An aspartate on a helix, held by the backbone of a nanobody's CDR2 loop, marks this binding site. The target is a DUF86 domain-containing protein from Sphingomonadaceae.

Target sequence: MGRPLTDLDLRLAAELDHARDMLVMMGDELSTDFAVVSRHGLSLQAIDIVGQMLGHIANVVRSEDRPHAVEQIGMCDLKAKLSRAA

Starting nanobody: QVQLQESGGGLVQAGGSLRVSCAASGRSVSDLIMAWFRQAPGKEREFLAAMGLAGFTVYGDSVRGRFTISRDYAKNSVDLQLDGLRPEDTAVYYCAADGNGFVRLLGGEADYWGQGTQVTVSS

Predicted structure:
């Protein structure tokens, strides 16, 4: 039987999505200046990666079948960390 | 194995608009950094736009304000809306994808490339 979702689970997932949205807004704002993109490309790349990570974690937290949700993650390092048996 | 297929190119009058599309197969567009380039005869390939994994966008200076990149999850595609077209926008438009990071794409390197779609802007 799958793990029952709580109201807290849904609120946690929503806060993770909000954090992702804030990073996307930051990336969009910074990327309007190509001098910033050229000079700080690795930092913008890090913002992008963290945003994607937050989205994946939110999806797992709100899932009725969390092992299945973990298996759908395309980010290999994150998938491996979340798949570790305790 | 990812395959990219561009479509939507054609002939348009100066000042007009086109929408080019890049359909991906083999992976979700949400797991790929997708970018558009173009190459005119006798010129080097030029970066136009990229969409990051989380969804923020980067534009080259020559097209900022005129071109808009977007994702269509239902079609598993990344589209480029081309507005205010000029004869100098005439080129083959290429889709590219990378799984590692958009810094490689900004340098013109990518894991996957499409075959290209011709856009021709008449005066």
């Amino acid at each position: 039987m799958g793990r029952p979702l709580t109201d807290l689970d849904l609120r946690l997932a929503a806060e993770l999505d909000h954090a992702r949205d804030m990073l996307v807004m930051m990336g969009d704002e910074l990327s309007t200046d190509f001098a910033v993109v050229s000079r700080h490309g690795l930092s913008l790349q890090a913002i992008d990666i963290v945003g994607q990570m937050l989205g994946h974690i939110a999806n797992v937290v709100r899932s009725e079948d969390r092992p299945h949700a973990v298996e759908q993650i395309g980010m290999c390092d994150l998938k491996a960390k979340l798949s570790r048996a305790a | 194995q990812v395959q990219l297929q561009e479509s939507g190119g054609g002939l348009v009058q100066a000042g007009g608009s086109l929408r080019v599309s890049c359909a991906a197969s083999g992976r979700s567009v949400s797991d790929l950094i997708m970018a558009w380039f173009r190459q005119a005869p006798g010129k080097e390939r030029e970066f136009l736009a990229a969409m990051g994994l989380a969804g923020f966008t980067v534009y080259g200076d020559s097209v900022r304000g005129r071109f808009t990149i977007s994702r269509d999850y239902a079609k598993n595609s990344v589209d480029l809306q081309l507005d205010g077209l000029r004869p100098e926008d005439t080129a083959v438009y290429y889709c590219a994808a990378d799984g590692n990071g958009f810094v490689r794409l900004l340098g013109g390197e990518a894991d996957y490339w499409g075959q290209g779609t011709q856009v021709t802007v008449s005066s």

All structures and binding outcomes here are computed, and none comes from an assay. Numbering runs sequentially along each chain, not by an antibody scheme.

The aspartate is the target's Asp48. Nearby, CDR2 also covers the target's Val24 and Phe34, while CDR3 forms backbone hydrogen bonds to its Gln45. Each candidate carries one swap and is compared with the template, the best design so far.

## Phe102→Ile

What happens to binding when the nanobody carries Phe102→Ile in CDR3? It probably stays level, so the template is unchanged. The phenylalanine rests against the target's Gln45 and Asp48. Isoleucine gives up Asp48 but keeps both the packing and the backbone hydrogen bond to Gln45, suggesting that a smaller hydrophobic side chain suffices in this design.

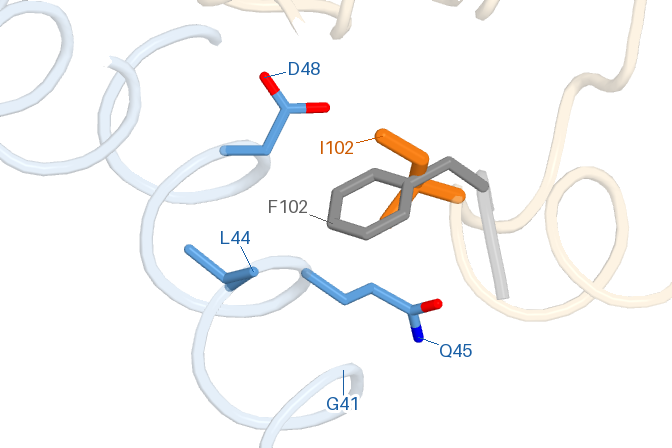
Phe102→Ile near the target's Gly41, Leu44, Gln45 and Asp48, with the old side chain gray, the new one orange and target residues blue. The close-ups each come from a single predicted structure, whose polar contacts are dashed; some don't hold up in repeat predictions, and the text doesn't count them.

## Val58→Asp

Is the Val58→Asp candidate worse at binding than the template? Yes, it is predicted to be far worse, and is set aside. This CDR2 valine sits against the target's Ser31, Phe34 and Val37, whereas the candidate has no reliable binding pose. Burying a carboxylate on so oily a patch would mean stripping away its water with little in return, a likely cause.

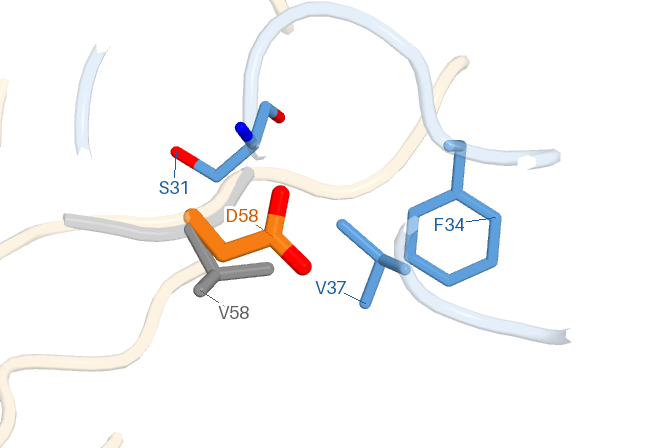
Val58→Asp, overlaid on the template's pose, with the target's Ser31, Phe34 and Val37.

## Leu106→Ile

How does Leu106→Ile in CDR3 affect complex formation? It is predicted to make little difference, and leucine stays. Leucine touches the target's Val37, while isoleucine touches Phe34 instead. Trading one hydrophobic neighbour for another seems to be an even exchange.

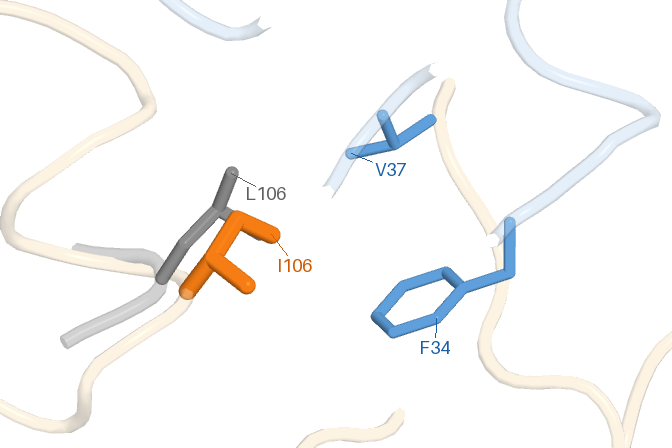
Leu106→Ile beside the target's Phe34 and Val37.

## Gly52→His

What becomes of binding with Gly52→His in CDR2? It probably deteriorates sharply, so the swap is dropped. Glycine only grazes the target's Asp48, and with histidine the complex cannot be placed with confidence. A rigid, polar ring may suit this spot poorly, though there are no new contacts to confirm it.

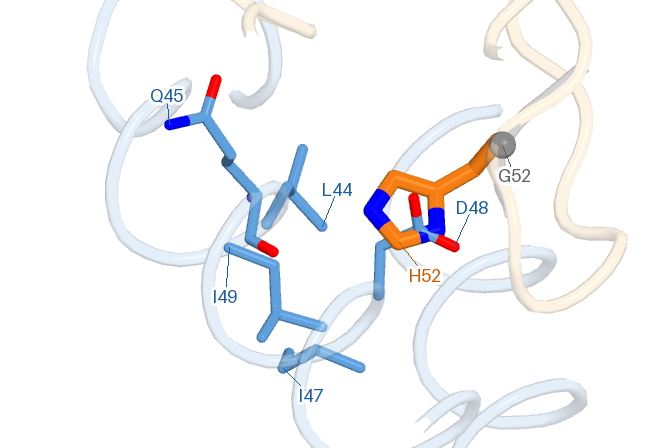
Gly52→His, overlaid on the template's pose, near the target's Leu44, Gln45 and Asp48.

## Leu53→Arg

Does Leu53→Arg in CDR2 bind less well than the template? Yes, far less well in the prediction, and leucine remains. It lies against the target's Asp48 and Gln52, with its backbone hydrogen-bonded to Asp48. Arginine might look a natural partner for an aspartate, yet no convincing pose emerges. Perhaps the long, charged chain disturbs the close approach that the backbone needs.

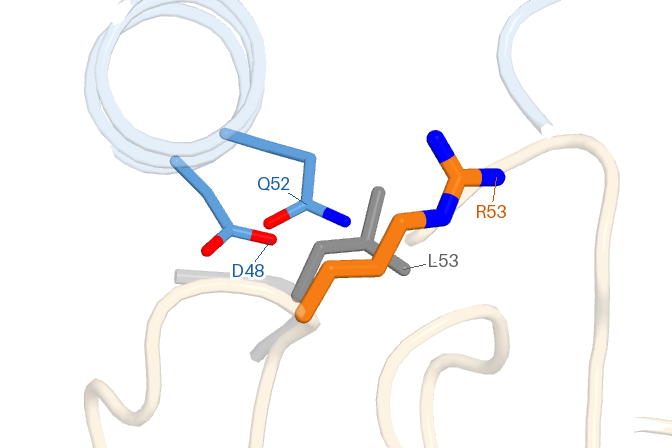
Leu53→Arg, overlaid on the template's pose, with the target's Asp48 and Gln52.

## Phe56→Leu

What does Phe56→Leu in CDR2 do to complex formation? It is predicted to favour it, and this candidate becomes the template. Phenylalanine contacts the target's Val24, Gly27, Asp28, Leu44 and Asp48, and leucine keeps all but Val24. The contacts alone do not explain the gain, but a smaller, flexible hydrophobic group may settle more easily between the helices.

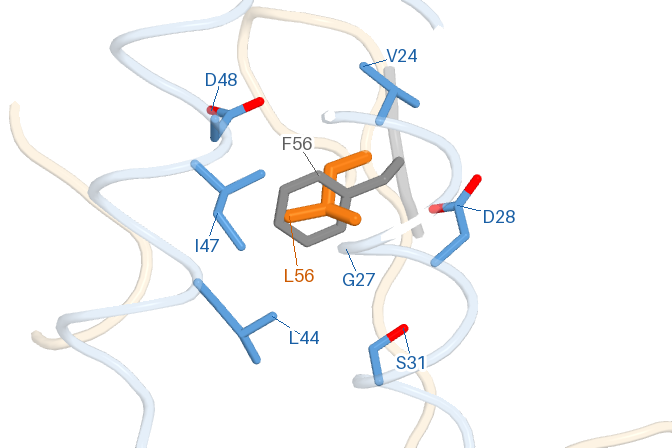
Phe56→Leu among the target's Val24, Gly27, Asp28, Leu44 and Asp48.

## Gly52→Leu

How does binding respond to Gly52→Leu in CDR2? It probably improves, and the swap joins Leu56 in the template. Leucine packs against the target's Asp48, which glycine hardly reached. The binder's Asn100 gains a backbone hydrogen bond to Gln45, and its Phe102 moves from Asp48 to Val37 and Gly41, although Ser30 loses its bond to the target's Gln52 and Leu56 leaves Asp48. Leucine plausibly fills spare room without burying polar atoms, as histidine would.

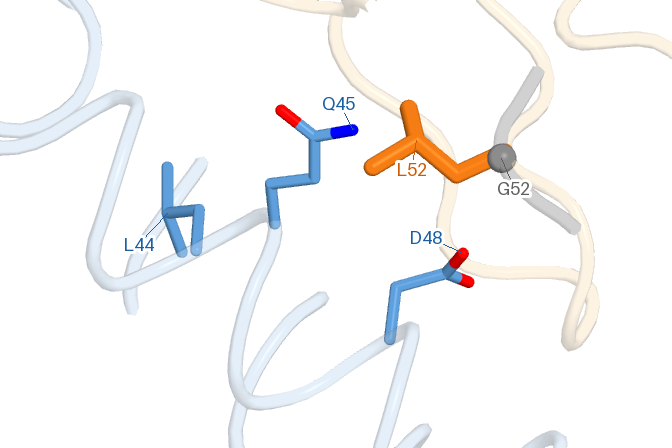
Gly52→Leu beside the target's Leu44, Gln45 and Asp48.

## Leu56→Asn

Is the Leu56→Asn candidate a weaker binder than the template? Yes, it is predicted to be weaker and is not kept. Leucine packs against the target's Gly27, Asp28 and Leu44. Asparagine hydrogen-bonds to Asp28 and the Val24 backbone but leaves Leu44, and the binder's Thr57 loses a bond to Asp28. The new bonds apparently do not repay the cost of burying an amide in place of a hydrocarbon.

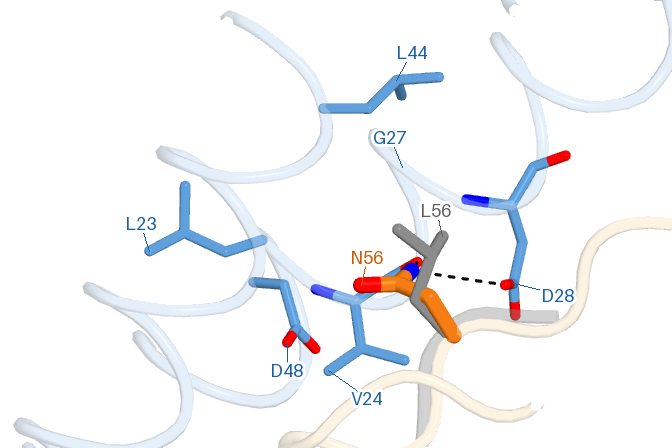
Leu56→Asn with the target's Val24, Gly27, Asp28 and Leu44.

## Leu56→Phe

With Leu52 in place, how does the reversal Leu56→Phe affect complex formation? It is predicted to disfavour it, so leucine stays. The ring adds the target's Val24 and Asp48 to leucine's contacts, but the binder's Ala54 loses touch with Gln52, and its Phe102 with Gly41. Leucine has now prevailed in two backgrounds, hinting that fit matters more here than reach.

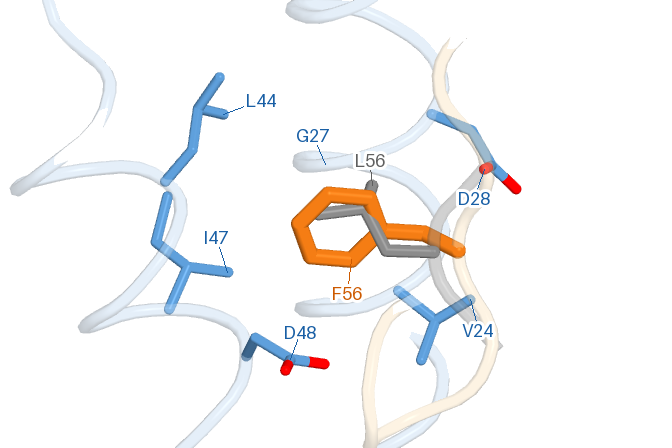
Leu56→Phe among the target's Val24, Gly27, Asp28, Leu44 and Asp48.

## Ala54→Thr

What happens to binding with Ala54→Thr in CDR2? It probably improves, and the template now carries Leu52, Thr54 and Leu56. Alanine touches the target's Asp48, Gly51 and Gln52 and makes a backbone hydrogen bond to Asp48. Threonine keeps all this, adding a side-chain bond to Asp48, a backbone bond to Arg20 and packing on Val24. Its hydroxyl and methyl seem well matched to this mixed surface. Elsewhere, the binder's Ser30 regains its bond to Gln52, while Thr57 loses its bonds to Asp28.

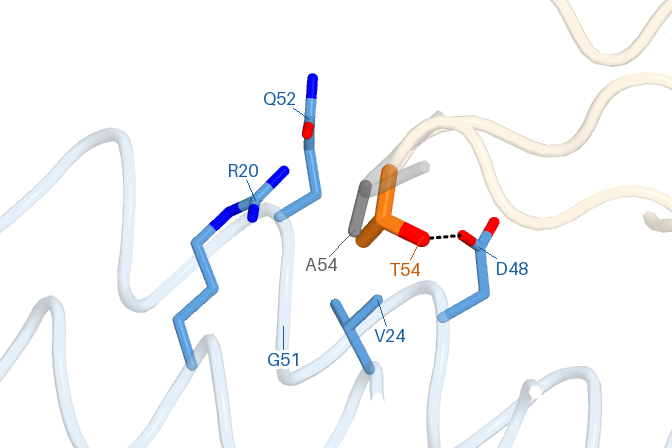
Ala54→Thr with the target's Arg20, Val24, Asp48, Gly51 and Gln52.

## Leu52→Asn

Does Leu52→Asn bind less well than the template? Yes, the predicted loss is large, and the candidate is discarded. Leu52 by now rests on the target's Leu44 as well as Asp48, whereas asparagine yields no dependable pose. The two side chains are similar in size, so polarity is the likelier problem, as it may have been for histidine.

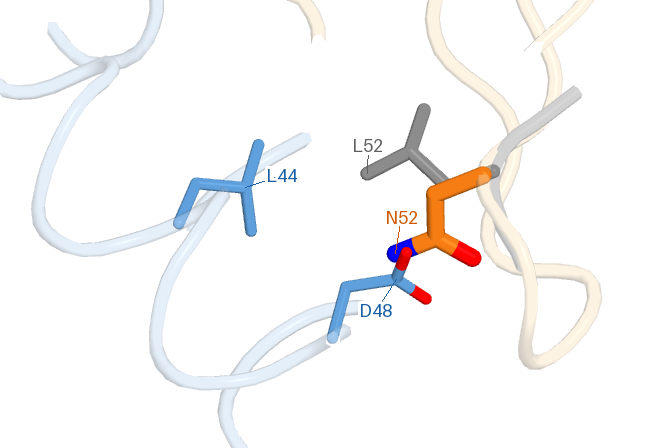
Leu52→Asn, overlaid on the template's pose, with the target's Leu44 and Asp48.

## Leu56→Trp

How does complex formation fare with Leu56→Trp? It is predicted to be strongly disfavoured, and the template stands. Leucine currently meets the target's Val24, Gly27, Asp28 and Asp48. Tryptophan retains only Gly27 and reaches Leu44 and Ile47 instead, while the binder's Thr54 loses its bond to Arg20. Together with phenylalanine, this suggests that bulk at position 56 unsettles the rest of the loop.

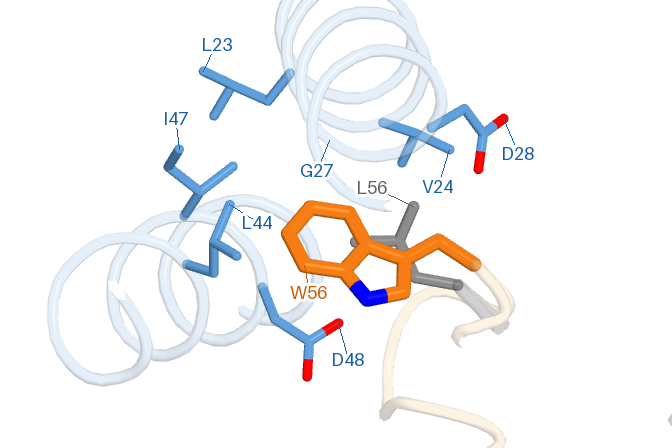
Leu56→Trp near the target's Val24, Gly27, Asp28, Leu44, Ile47 and Asp48.

## Leu53→Val

What does Leu53→Val do to binding? It probably weakens it, so leucine is retained. Valine preserves the backbone bond to the target's Asp48 and the contact with Gln52, but no longer packs on Asp48. Despite some gains elsewhere, the bonds from the binder's Ser30 to Gln52 and from its Thr54 to Arg20 disappear. Valine may be too short to seat this end of the interface.

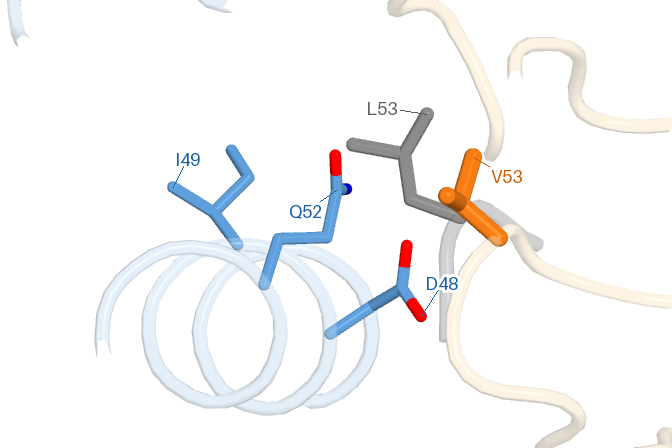
Leu53→Val beside the target's Asp48, Ile49 and Gln52.

## Phe102→Thr

Is the Phe102→Thr candidate worse at binding than the template? Yes, far worse by prediction, and it goes no further. Phe102 now spans the target's Val37, Leu44 and Gln45, with a backbone bond to Gln45. Threonine holds no lasting contact, and the binder's framework Phe47 also comes away from Phe34. Isoleucine was tolerated in the starting design, so the likely trouble is too little hydrophobic surface.

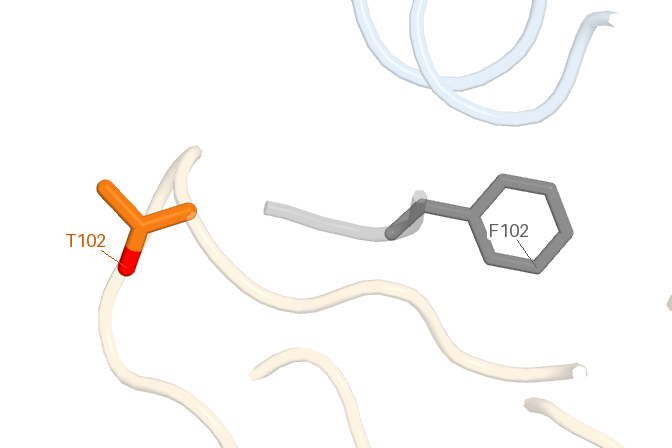
Phe102→Thr, with the old binder overlaid on the new pose.

## Leu52→Phe

What is the effect of Leu52→Phe on complex formation? It is predicted to be unfavourable, and Leu52 stays. The ring keeps the target's Leu44 and Asp48 and adds Gln45, but the binder's Leu56, Val58 and Phe102 lose Val24, Phe34 and Leu44, respectively. Phenylalanine appears to crowd its neighbours, though its penalty is milder than those seen with polar residues here.

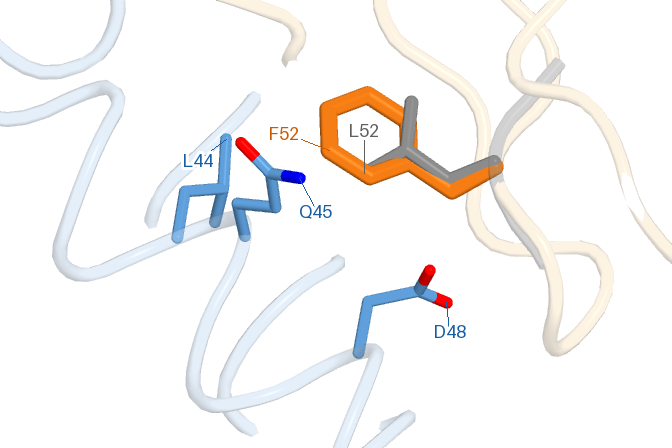
Leu52→Phe with the target's Leu44, Gln45 and Asp48.

## Phe102→Arg

What happens to binding when CDR3 carries Phe102→Arg? It probably deteriorates greatly, leaving the template as it was. Arginine keeps the backbone bond to the target's Gln45 but none of phenylalanine's packing on Val37, Leu44 and Gln45. The nanobody shifts, and its Phe47 loses the target's Phe34. A charged group evidently makes a poor substitute on this largely hydrophobic patch.

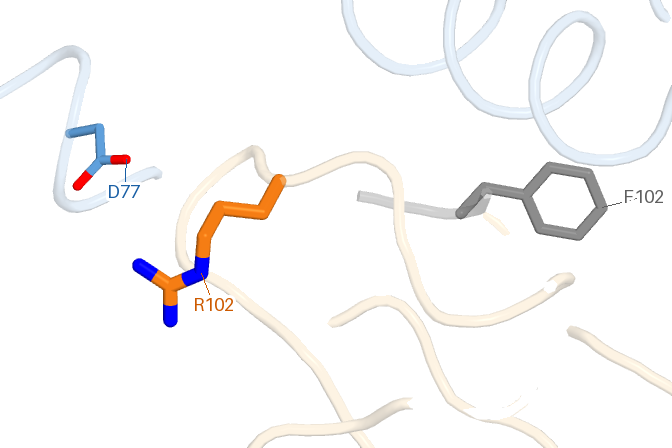
Phe102→Arg, with the old binder overlaid on the new pose and the target's Asp77 drawn.

## What the target wants

The best design combines Gly52→Leu, Ala54→Thr and Phe56→Leu, all in CDR2. It is predicted to bind far better than the starting nanobody, with a confidently modelled interface.

Final sequence: QVQLQESGGGLVQAGGSLRVSCAASGRSVSDLIMAWFRQAPGKEREFLAAMLLTGLTVYGDSVRGRFTISRDYAKNSVDLQLDGLRPEDTAVYYCAADGNGFVRLLGGEADYWGQGTQVTVSS

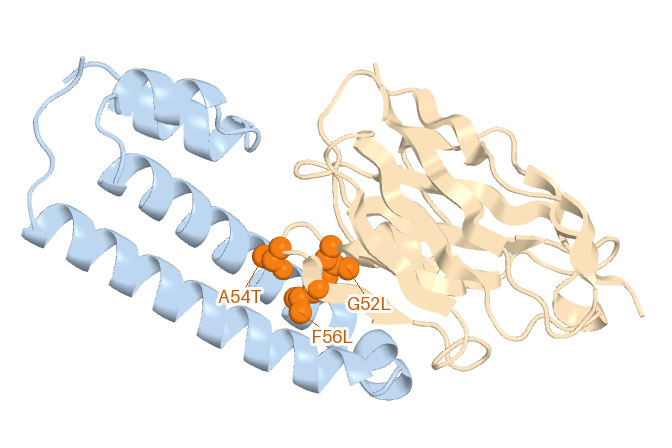
The whole final complex, with the target pale blue, the binder pale orange and the side chains that differ from the start as orange spheres.

The predictions favour a CDR2 that surrounds the target's Asp48 with moderately sized, uncharged side chains. Leucine does best of those tried at binder positions 52, 53 and 56. Threonine at 54 supplies a hydroxyl for Asp48, alongside the backbone bonds from positions 53 and 54.

The other side of the interface calls for hydrophobic residues. The binder's Val58 and Leu106 cover the target's Phe34 and Val37, with Phe47 also on Phe34. The binder's Phe102 and Val103 pack along the helix bearing Gln45 and hydrogen-bond to it through their backbones. Isoleucine was comparable at 102 and 106, though tried only in the starting design.

The predictions argue against charge at binder positions 53, 58 and 102, polar side chains at 52, 56 and 102, aromatic bulk at 52 and 56, and shortening Leu53 to valine. An added hydrogen bond or contact seems to help only when the neighbouring residues still fit.